The target was TreQ, and the binder was a nanobody, a single antibody domain that presents three loops, CDR1 to CDR3, on a conserved framework. The site on TreQ was almost entirely helical and mixed hydrophobic side chains with polar and charged ones.

Target sequence: MKLINRDNEIVISIATLESVKQALIWEYIDHLDNNILDSKIYDQEAVVVTSDTLQSIKFADTMEDLEEYVNDIGWKLI

Starting nanobody: DVQLQASGGGSVQAGGSLRLSCVASQNILELFDVGWYRQVPGSQRERVALIFDDIPMYAGSVEGRFTISRDNAKNSIYLQMNNLKPEDSAVYYCRAMGRRIYWGQGTQVTVSS

Predicted structure:
């Protein structure tokens, strides 16, 4: 099973539950940072939403549980 | 409120090492995701390393050279920086993230050729 980004590049050649979690965590935090650091507007709601999403990713038990978060950022598990 | 105090910056020759420390004012770091960021004047602050769920992760530019760690008993976060390069020169900031974000004050790292 591979993790593929929105440019159809291989992010992970042999995906595991933990490797997909790490890639997602880095990307979701990067997205938040780009919104908060670039705009110089502290958006507390975005922080809360991101924090809740990261908790859901952290406690996922299966690759299937992660698929919605993968798809939400335009990535794919193949 | 939580306060973060970063220290350990300084001047070093290329190829050298420095160790940054960040101490929280309250015993909360085990409940937060922690990281180190850096900023060069005129540029955006960039993520260097983070620990999430006890797993360290790094920006590609520092992987293999930098090590982030956490000591919950000391309420501290560390960044060991080895094989430093001039492009690593920046102000370094620690951050704790949960449902709120807390930033430390910066510590300057300067790497000379």
């Amino acid at each position: 099973m591979k993790l593929i980004n929105r440019d159809n590049e291989i992010v992970i050649s042999i995906a595991t539950l933990e490797s997909v979690k790490q890639a997602l965590i880095w990307e979701y935090i990067d997205h938040l940072d780009n919104n908060i650091l670039d705009s110089k507007i502290y958006d507390q709601e975005a922080v809360v939403v991101t924090s809740d999403t990261l908790q859901s990713i952290k406690f996922a038990d299966t690759m299937e549980d992660l698929e919605e978060y993968v798809n939400d950022i335009g990535w794919k598990l193949i | 409120d939580v306060q973060l105090q970063a220290s350990g910056g300084g001047s070093v020759q290329a190829g050298g090492s420095l160790r940054l420390s960040c101490v929280a004012s309250q015993n909360i770091l085990e409940l937060f995701d922690v990281g180190w960021y850096r900023q060069v004047p005129g540029s955006q602050r960039e993520r260097v390393a983070l620990i999430f769920d006890d797993i360290p992760m790094y920006a590609g530019s520092v992987e293999g050279r930098f090590t982030i760690s956490r000591d919950n008993a000391k309420n501290s976060i560390y960044l060991q920086m080895n094989n430093l390069k001039p492009e690593d020169s920046a102000v370094y900031y620690c951050r704790a993230m949960g449902r709120r974000i807390y930033w430390g004050q910066g510590t300057q790292v300067t790497v000379s050729s």

Residues are numbered sequentially along each chain, without an antibody numbering scheme. Every structure and binding outcome here was computed, and none was measured.

In the starting model, the binder's CDR2 lay against target Gln22, Ile25, Trp26, Leu54 and Lys58, while CDR3 covered target Leu32 and the stretch from Tyr42 to Asp52. Binder Tyr37, Arg47 and Arg95 converged on target Asp33. Each variant was built on and compared with the template, meaning the best design so far.

The first variant combined Asp33Tyr in CDR1 with Arg99Tyr in CDR3, and its predicted affinity stood above that of the starting design. Binder Asp33 had made no steady contact, whereas Tyr33 packed against target Ile25, Ile29 and Leu54, a hydrophobic patch suited to an aromatic ring. Binder Tyr99 kept the arginine's contacts with target Gln44 and Val48, exchanged its salt bridge to target Asp52 for a hydrogen bond, and packed against Ser51 and Asp52. Either mutation could have supplied the gain, and both entered the template.

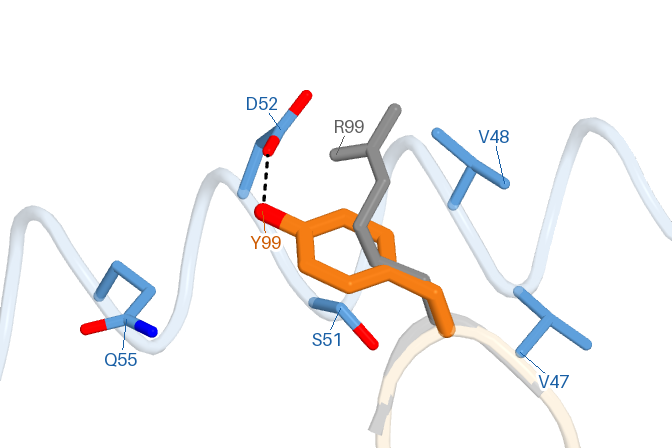
Arg99Tyr beside target Val47, Val48, Ser51, Asp52 and Gln55, with the old side chain gray, the new one orange and target residues blue. Here and below, any dashes link polar atoms that lie close in one sampled model; only those that persist from model to model count as bonds in the text.

Phe52Glu with Arg95Val was predicted to be highly unfavorable for binding. Binder Phe52 had rested against target Lys58, and binder Arg95 had formed a salt bridge with target Asp33. The variant could not be placed on the target with confidence, so its contacts were unknown and neither mutation could be singled out.

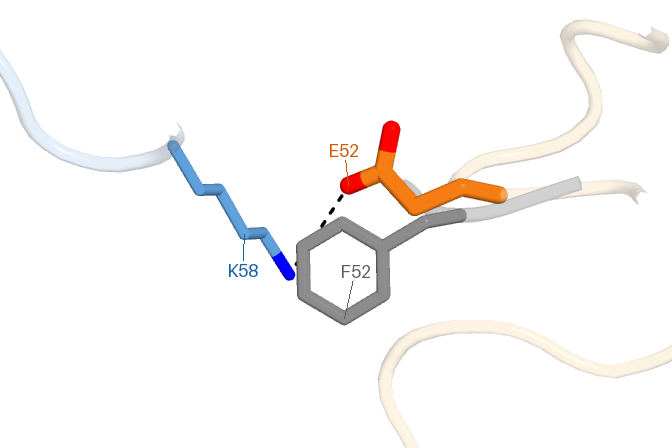
Phe52Glu with target Lys58.

For the Met97Arg variant, predicted binding deteriorated. Binder Met97, in CDR3, had packed against target Ile29, Leu32 and Thr50. Arginine instead formed a salt bridge with target Asp33, the binder shifted, and binder Tyr37 lost its hydrogen bond to that aspartate. The new charge pair apparently did not repay the lost packing and the disturbance around it.

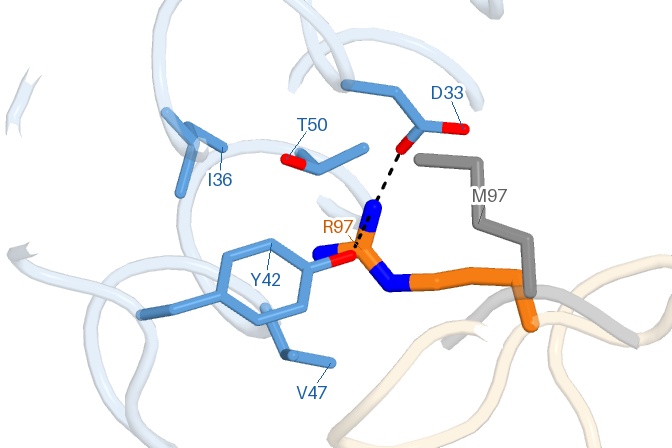
Met97Arg with target Asp33, Ile36, Tyr42, Val47 and Thr50, the old binder laid onto the new pose.

Carrying Asp53Glu in CDR2, the nanobody was predicted to be a much weaker binder than the template. The aspartate had only grazed target Lys58, while the longer glutamate formed a salt bridge with it and a hydrogen bond to target Gln55. However, the binder moved, and its Tyr33 came away from target Ile25 and Leu54. A local polar gain may have cost more valuable packing elsewhere.

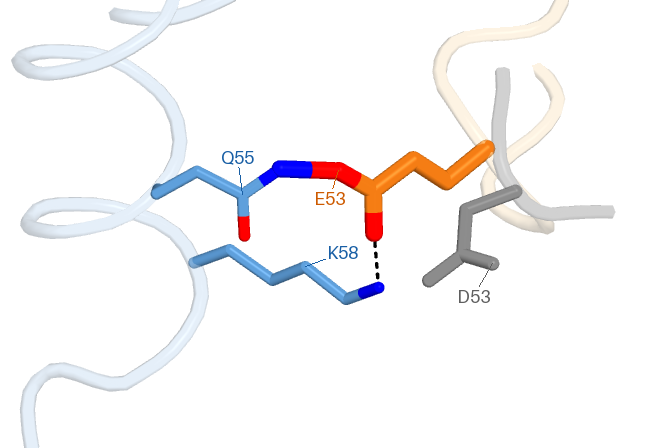
Asp53Glu with target Gln55 and Lys58, the old binder laid onto the new pose.

Modelled affinity after Met97Trp fell far below that of the template. Tryptophan kept the contact with target Leu32 and reached Leu37, Val47 and Ser51, but gave up Ile29 and Thr50. The pose shifted, again taking binder Tyr33 off target Ile25 and Leu54. Hydrophobicity alone was evidently insufficient, and the rigid ring probably fitted less well than a flexible methionine.

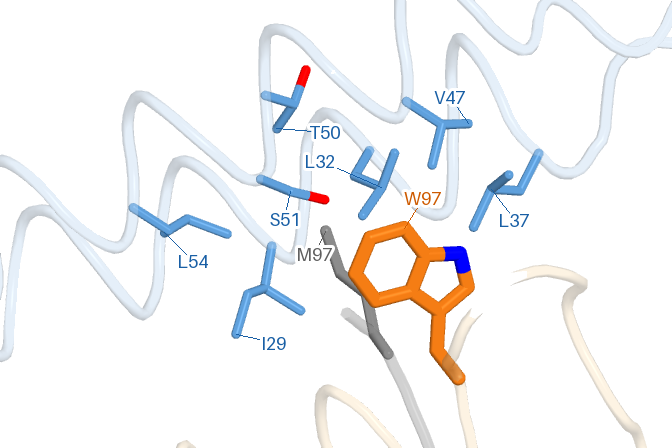
Met97Trp with target Ile29, Leu32, Leu37, Val47, Thr50, Ser51 and Leu54.

Ala59Tyr in CDR2 was computed to be strongly unfavorable for binding. The alanine had sat against target Trp26, which the tyrosine scarcely reached. Binder Arg47 also lost its packing against target Ile29 and its salt bridge to target Asp33. This suggested that a small side chain let that part of the binder settle close to the helix.

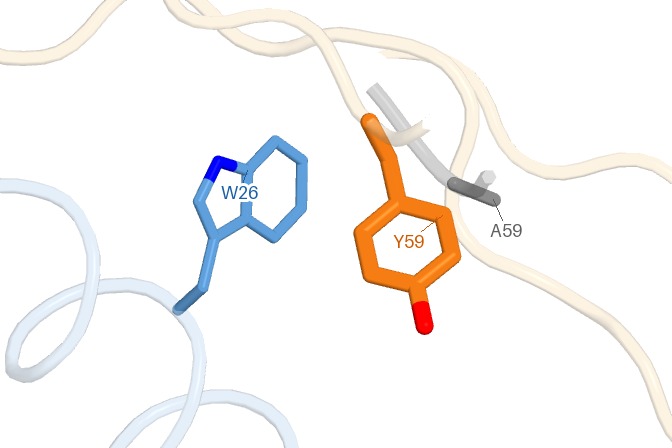
Ala59Tyr with target Trp26.

For the Leu50Tyr variant, binding was expected to deteriorate sharply. Binder Leu50, in CDR2, had packed against target Trp26 and Ile29, but tyrosine found no stable contact. The salt bridge from binder Arg47 to target Asp33 disappeared too. The larger, flatter side chain presumably could not use the space that leucine had filled.

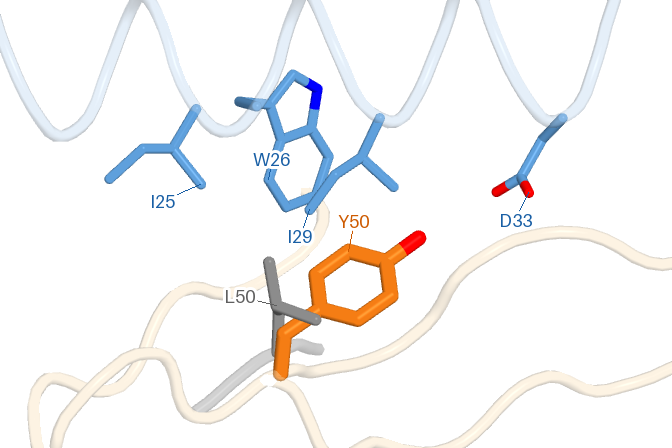
Leu50Tyr with target Ile25, Trp26, Ile29 and Asp33.

With Ile55Thr in CDR2, the nanobody was predicted to bind about as well as the template. Both side chains packed against target Gln22, and a hydrogen bond appeared elsewhere between binder Gln44 and target Asp38. Threonine shares isoleucine's branched shape, which may have sufficed beside a polar partner. The template kept Ile55.

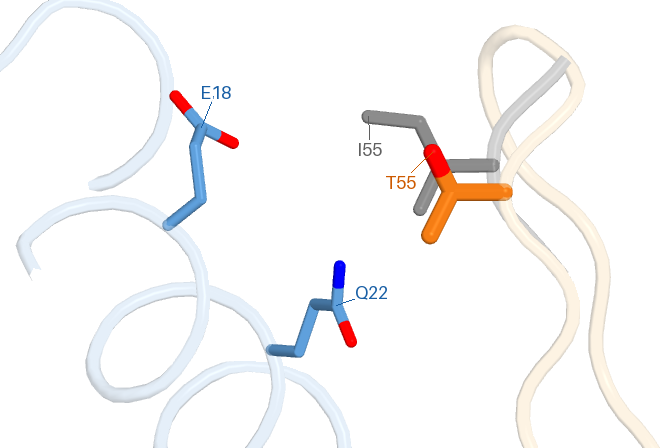
Ile55Thr with target Glu18 and Gln22.

Predicted affinity after Leu50Ser and Tyr99Gly together stood far below that of the template, and no reliable pose emerged. The mutations removed the leucine that met target Trp26 and Ile29 and the ring that lay on target Val48, Ser51 and Asp52. Stripping both patches plausibly left too little to hold the binder, though their separate costs were unknown.

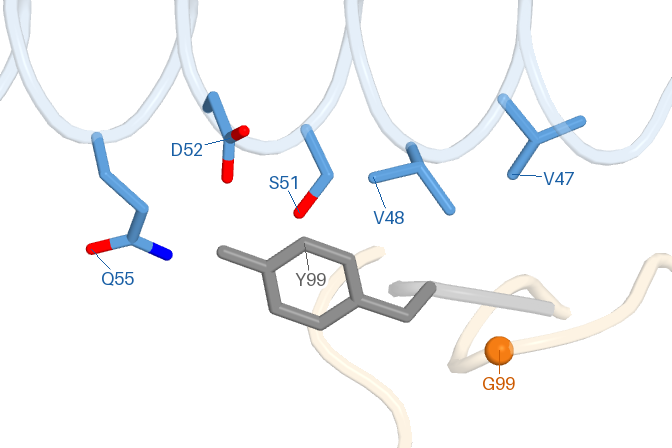
Tyr99Gly with target Val47, Val48, Ser51, Asp52 and Gln55.

Gly98Leu in CDR3 was predicted to be favorable for binding. Glycine had offered a backbone hydrogen bond to target Ser51, whereas leucine packed against target Gln55. Binder Tyr33 also gained hydrogen bonds to target Gln55 and the backbone of target Leu54, and binder Phe52 regained contact with target Ile25. Leucine seemed to fill unused space while helping its neighbors settle, and this variant became the template.

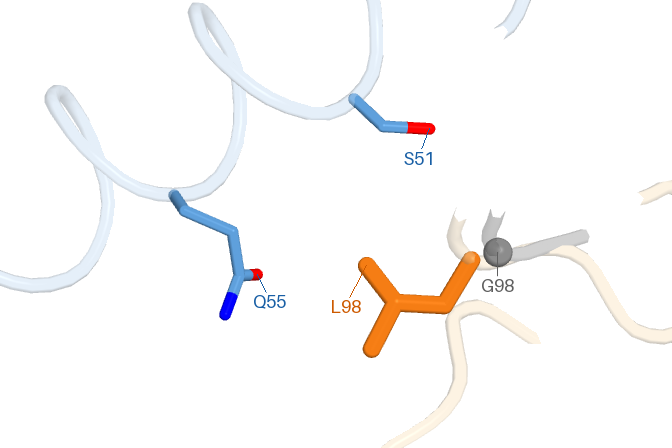
Gly98Leu with target Ser51 and Gln55.

For the variant combining Phe52Trp and Met97Arg, modelled binding remained about the same. Binder Phe52 had packed only against target Ile25, and tryptophan added Ile29, Leu54, Gln55 and Lys58. Binder Arg97 kept target Leu32, met Val47 and paired with Asp33, but lost methionine's contacts with Thr50, Ser51 and Leu54. The pose shifted, drawing binder Tyr33 off target Ile25 and Leu54. Gains and losses appeared to cancel, and neither mutation was kept.

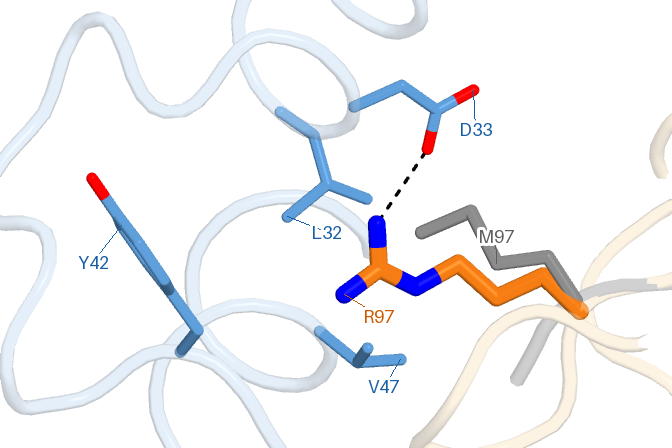
Met97Arg, made alongside Phe52Trp, with target Leu32, Asp33, Tyr42 and Val47, the old binder laid onto the new pose.

Carrying Met97Arg alone on this template, the nanobody was predicted to be a weaker binder. Arginine again paired with target Asp33 and retained only Leu32 among methionine's packing partners, while the shifted pose broke the contacts of binder Tyr33 with target Ile25 and Leu54. Comparison with the preceding variant suggested that binder Trp52 had offset the arginine's cost, although Phe52Trp was never tried by itself.

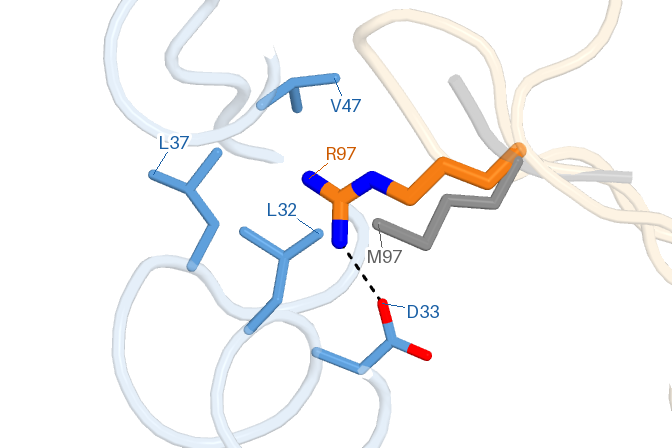
Met97Arg with target Leu32, Asp33, Leu37 and Val47, the old binder laid onto the new pose.

Computed affinity after the reversion Tyr33Asp stood below that of the template. The aspartate only brushed target Leu54, losing tyrosine's hydrophobic packing and hydrogen bonds, and binder Leu98 lost contact with target Gln55. This variant isolated the contribution of binder Tyr33 in this template, and suggested that a short, charged side chain served the patch poorly.

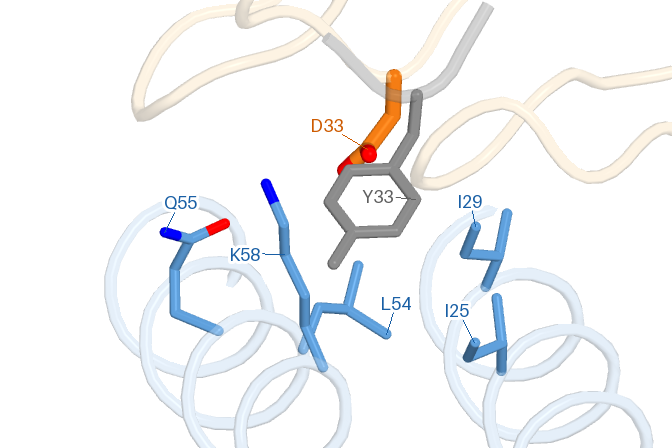
Tyr33Asp with target Ile25, Ile29, Leu54, Gln55 and Lys58.

Arg95Tyr in CDR3 was predicted to be unfavorable for binding. Tyrosine packed against target Ile29, but gave up the salt bridge to target Asp33. The new packing apparently could not replace what arginine provided beside that aspartate.

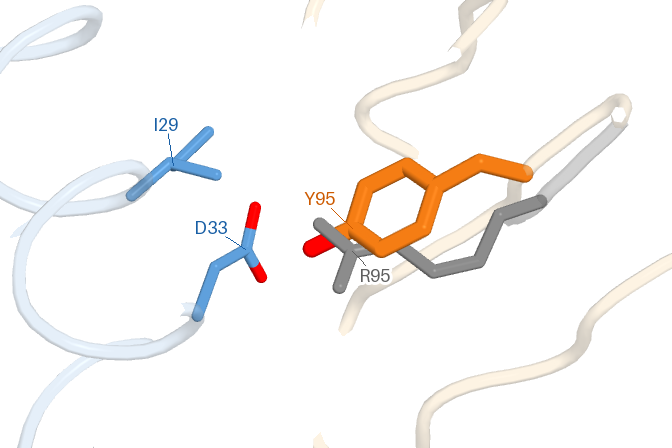
Arg95Tyr with target Ile29 and Asp33.

For the variant with Tyr58Lys in CDR2 and Arg100His in CDR3, predicted binding was essentially unchanged. Before and after, binder residue 58 only skimmed target Trp26, and binder residue 100 only skimmed the region of target Gln44 and Val47. Such marginal contact probably explained the tolerance, and the template stayed as it was.

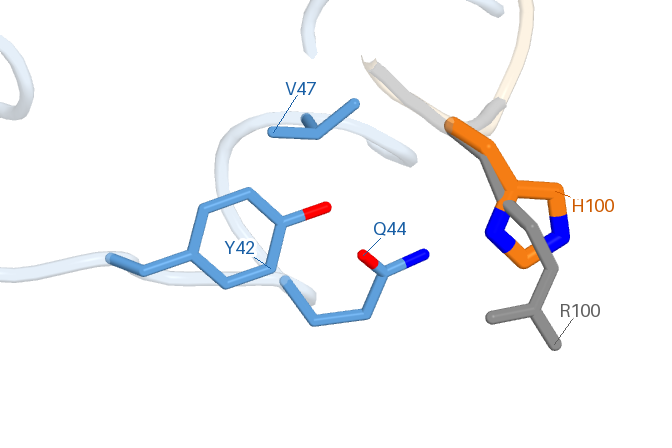
Arg100His with target Tyr42, Gln44 and Val47.

Carrying Arg95Lys, the nanobody was expected to bind much more weakly than the template. Lysine preserved the salt bridge to target Asp33, yet the pose shifted and binder Tyr33 left target Ile25 and Leu54. Since uncharged tyrosine had cost less here, charge alone could not explain the preference. Arginine's reach and flat guanidinium group may have secured the bridge without displacing the binder.

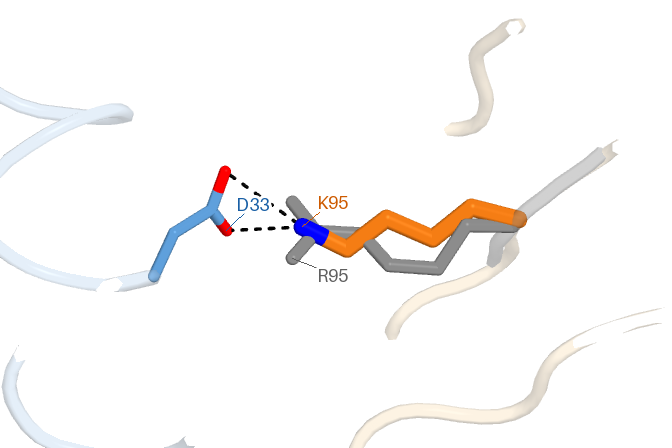
Arg95Lys with target Asp33, the old binder laid onto the new pose.

The best design overall carried Asp33Tyr, Gly98Leu and Arg99Tyr. It was predicted to bind far better than the starting nanobody, with moderate confidence in the modelled interface.

Final nanobody: DVQLQASGGGSVQAGGSLRLSCVASQNILELFYVGWYRQVPGSQRERVALIFDDIPMYAGSVEGRFTISRDNAKNSIYLQMNNLKPEDSAVYYCRAMLYRIYWGQGTQVTVSS

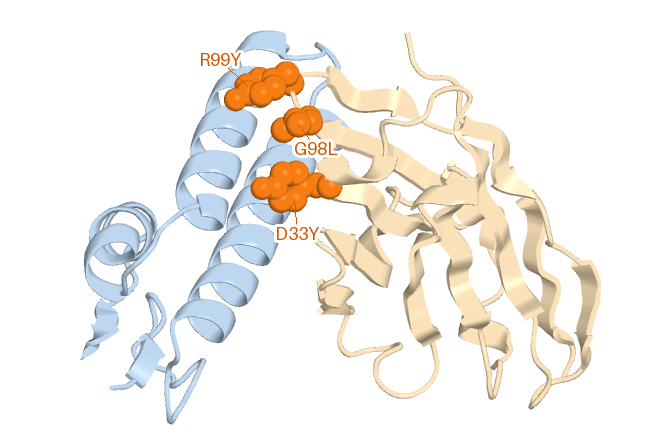
The whole final complex, with the target pale blue, the binder pale orange and the side chains that differ from the start as orange spheres.

Taken together, the predictions favored a binder that covered TreQ's hydrophobic patches without changing its seating. At binder position 33 they favored tyrosine, packing against target Ile25, Ile29 and Leu54 and hydrogen bonding nearby. In CDR3 they favored flexible Met97 against target Leu32 and Thr50, and Leu98 against target Gln55. Binder Tyr99 covered target Val48, Ser51 and Asp52, although its contribution was never isolated. Target Trp26 was best met by binder Leu50 and a small Ala59, and target Asp33 by binder Arg95 alongside framework Tyr37 and Arg47. Binder position 52 appeared to accept either aromatic residue tried, and positions 55, 58 and 100 tolerated the changes made there.

The predictions argued against bulky rings at binder positions 50, 59 and 97, against aspartate at 33 or arginine alone at 97, and against even the conservative Asp53Glu and Arg95Lys. Above all, they gave no reward for a new salt bridge that came at the price of pulling binder Tyr33 off its hydrophobic patch.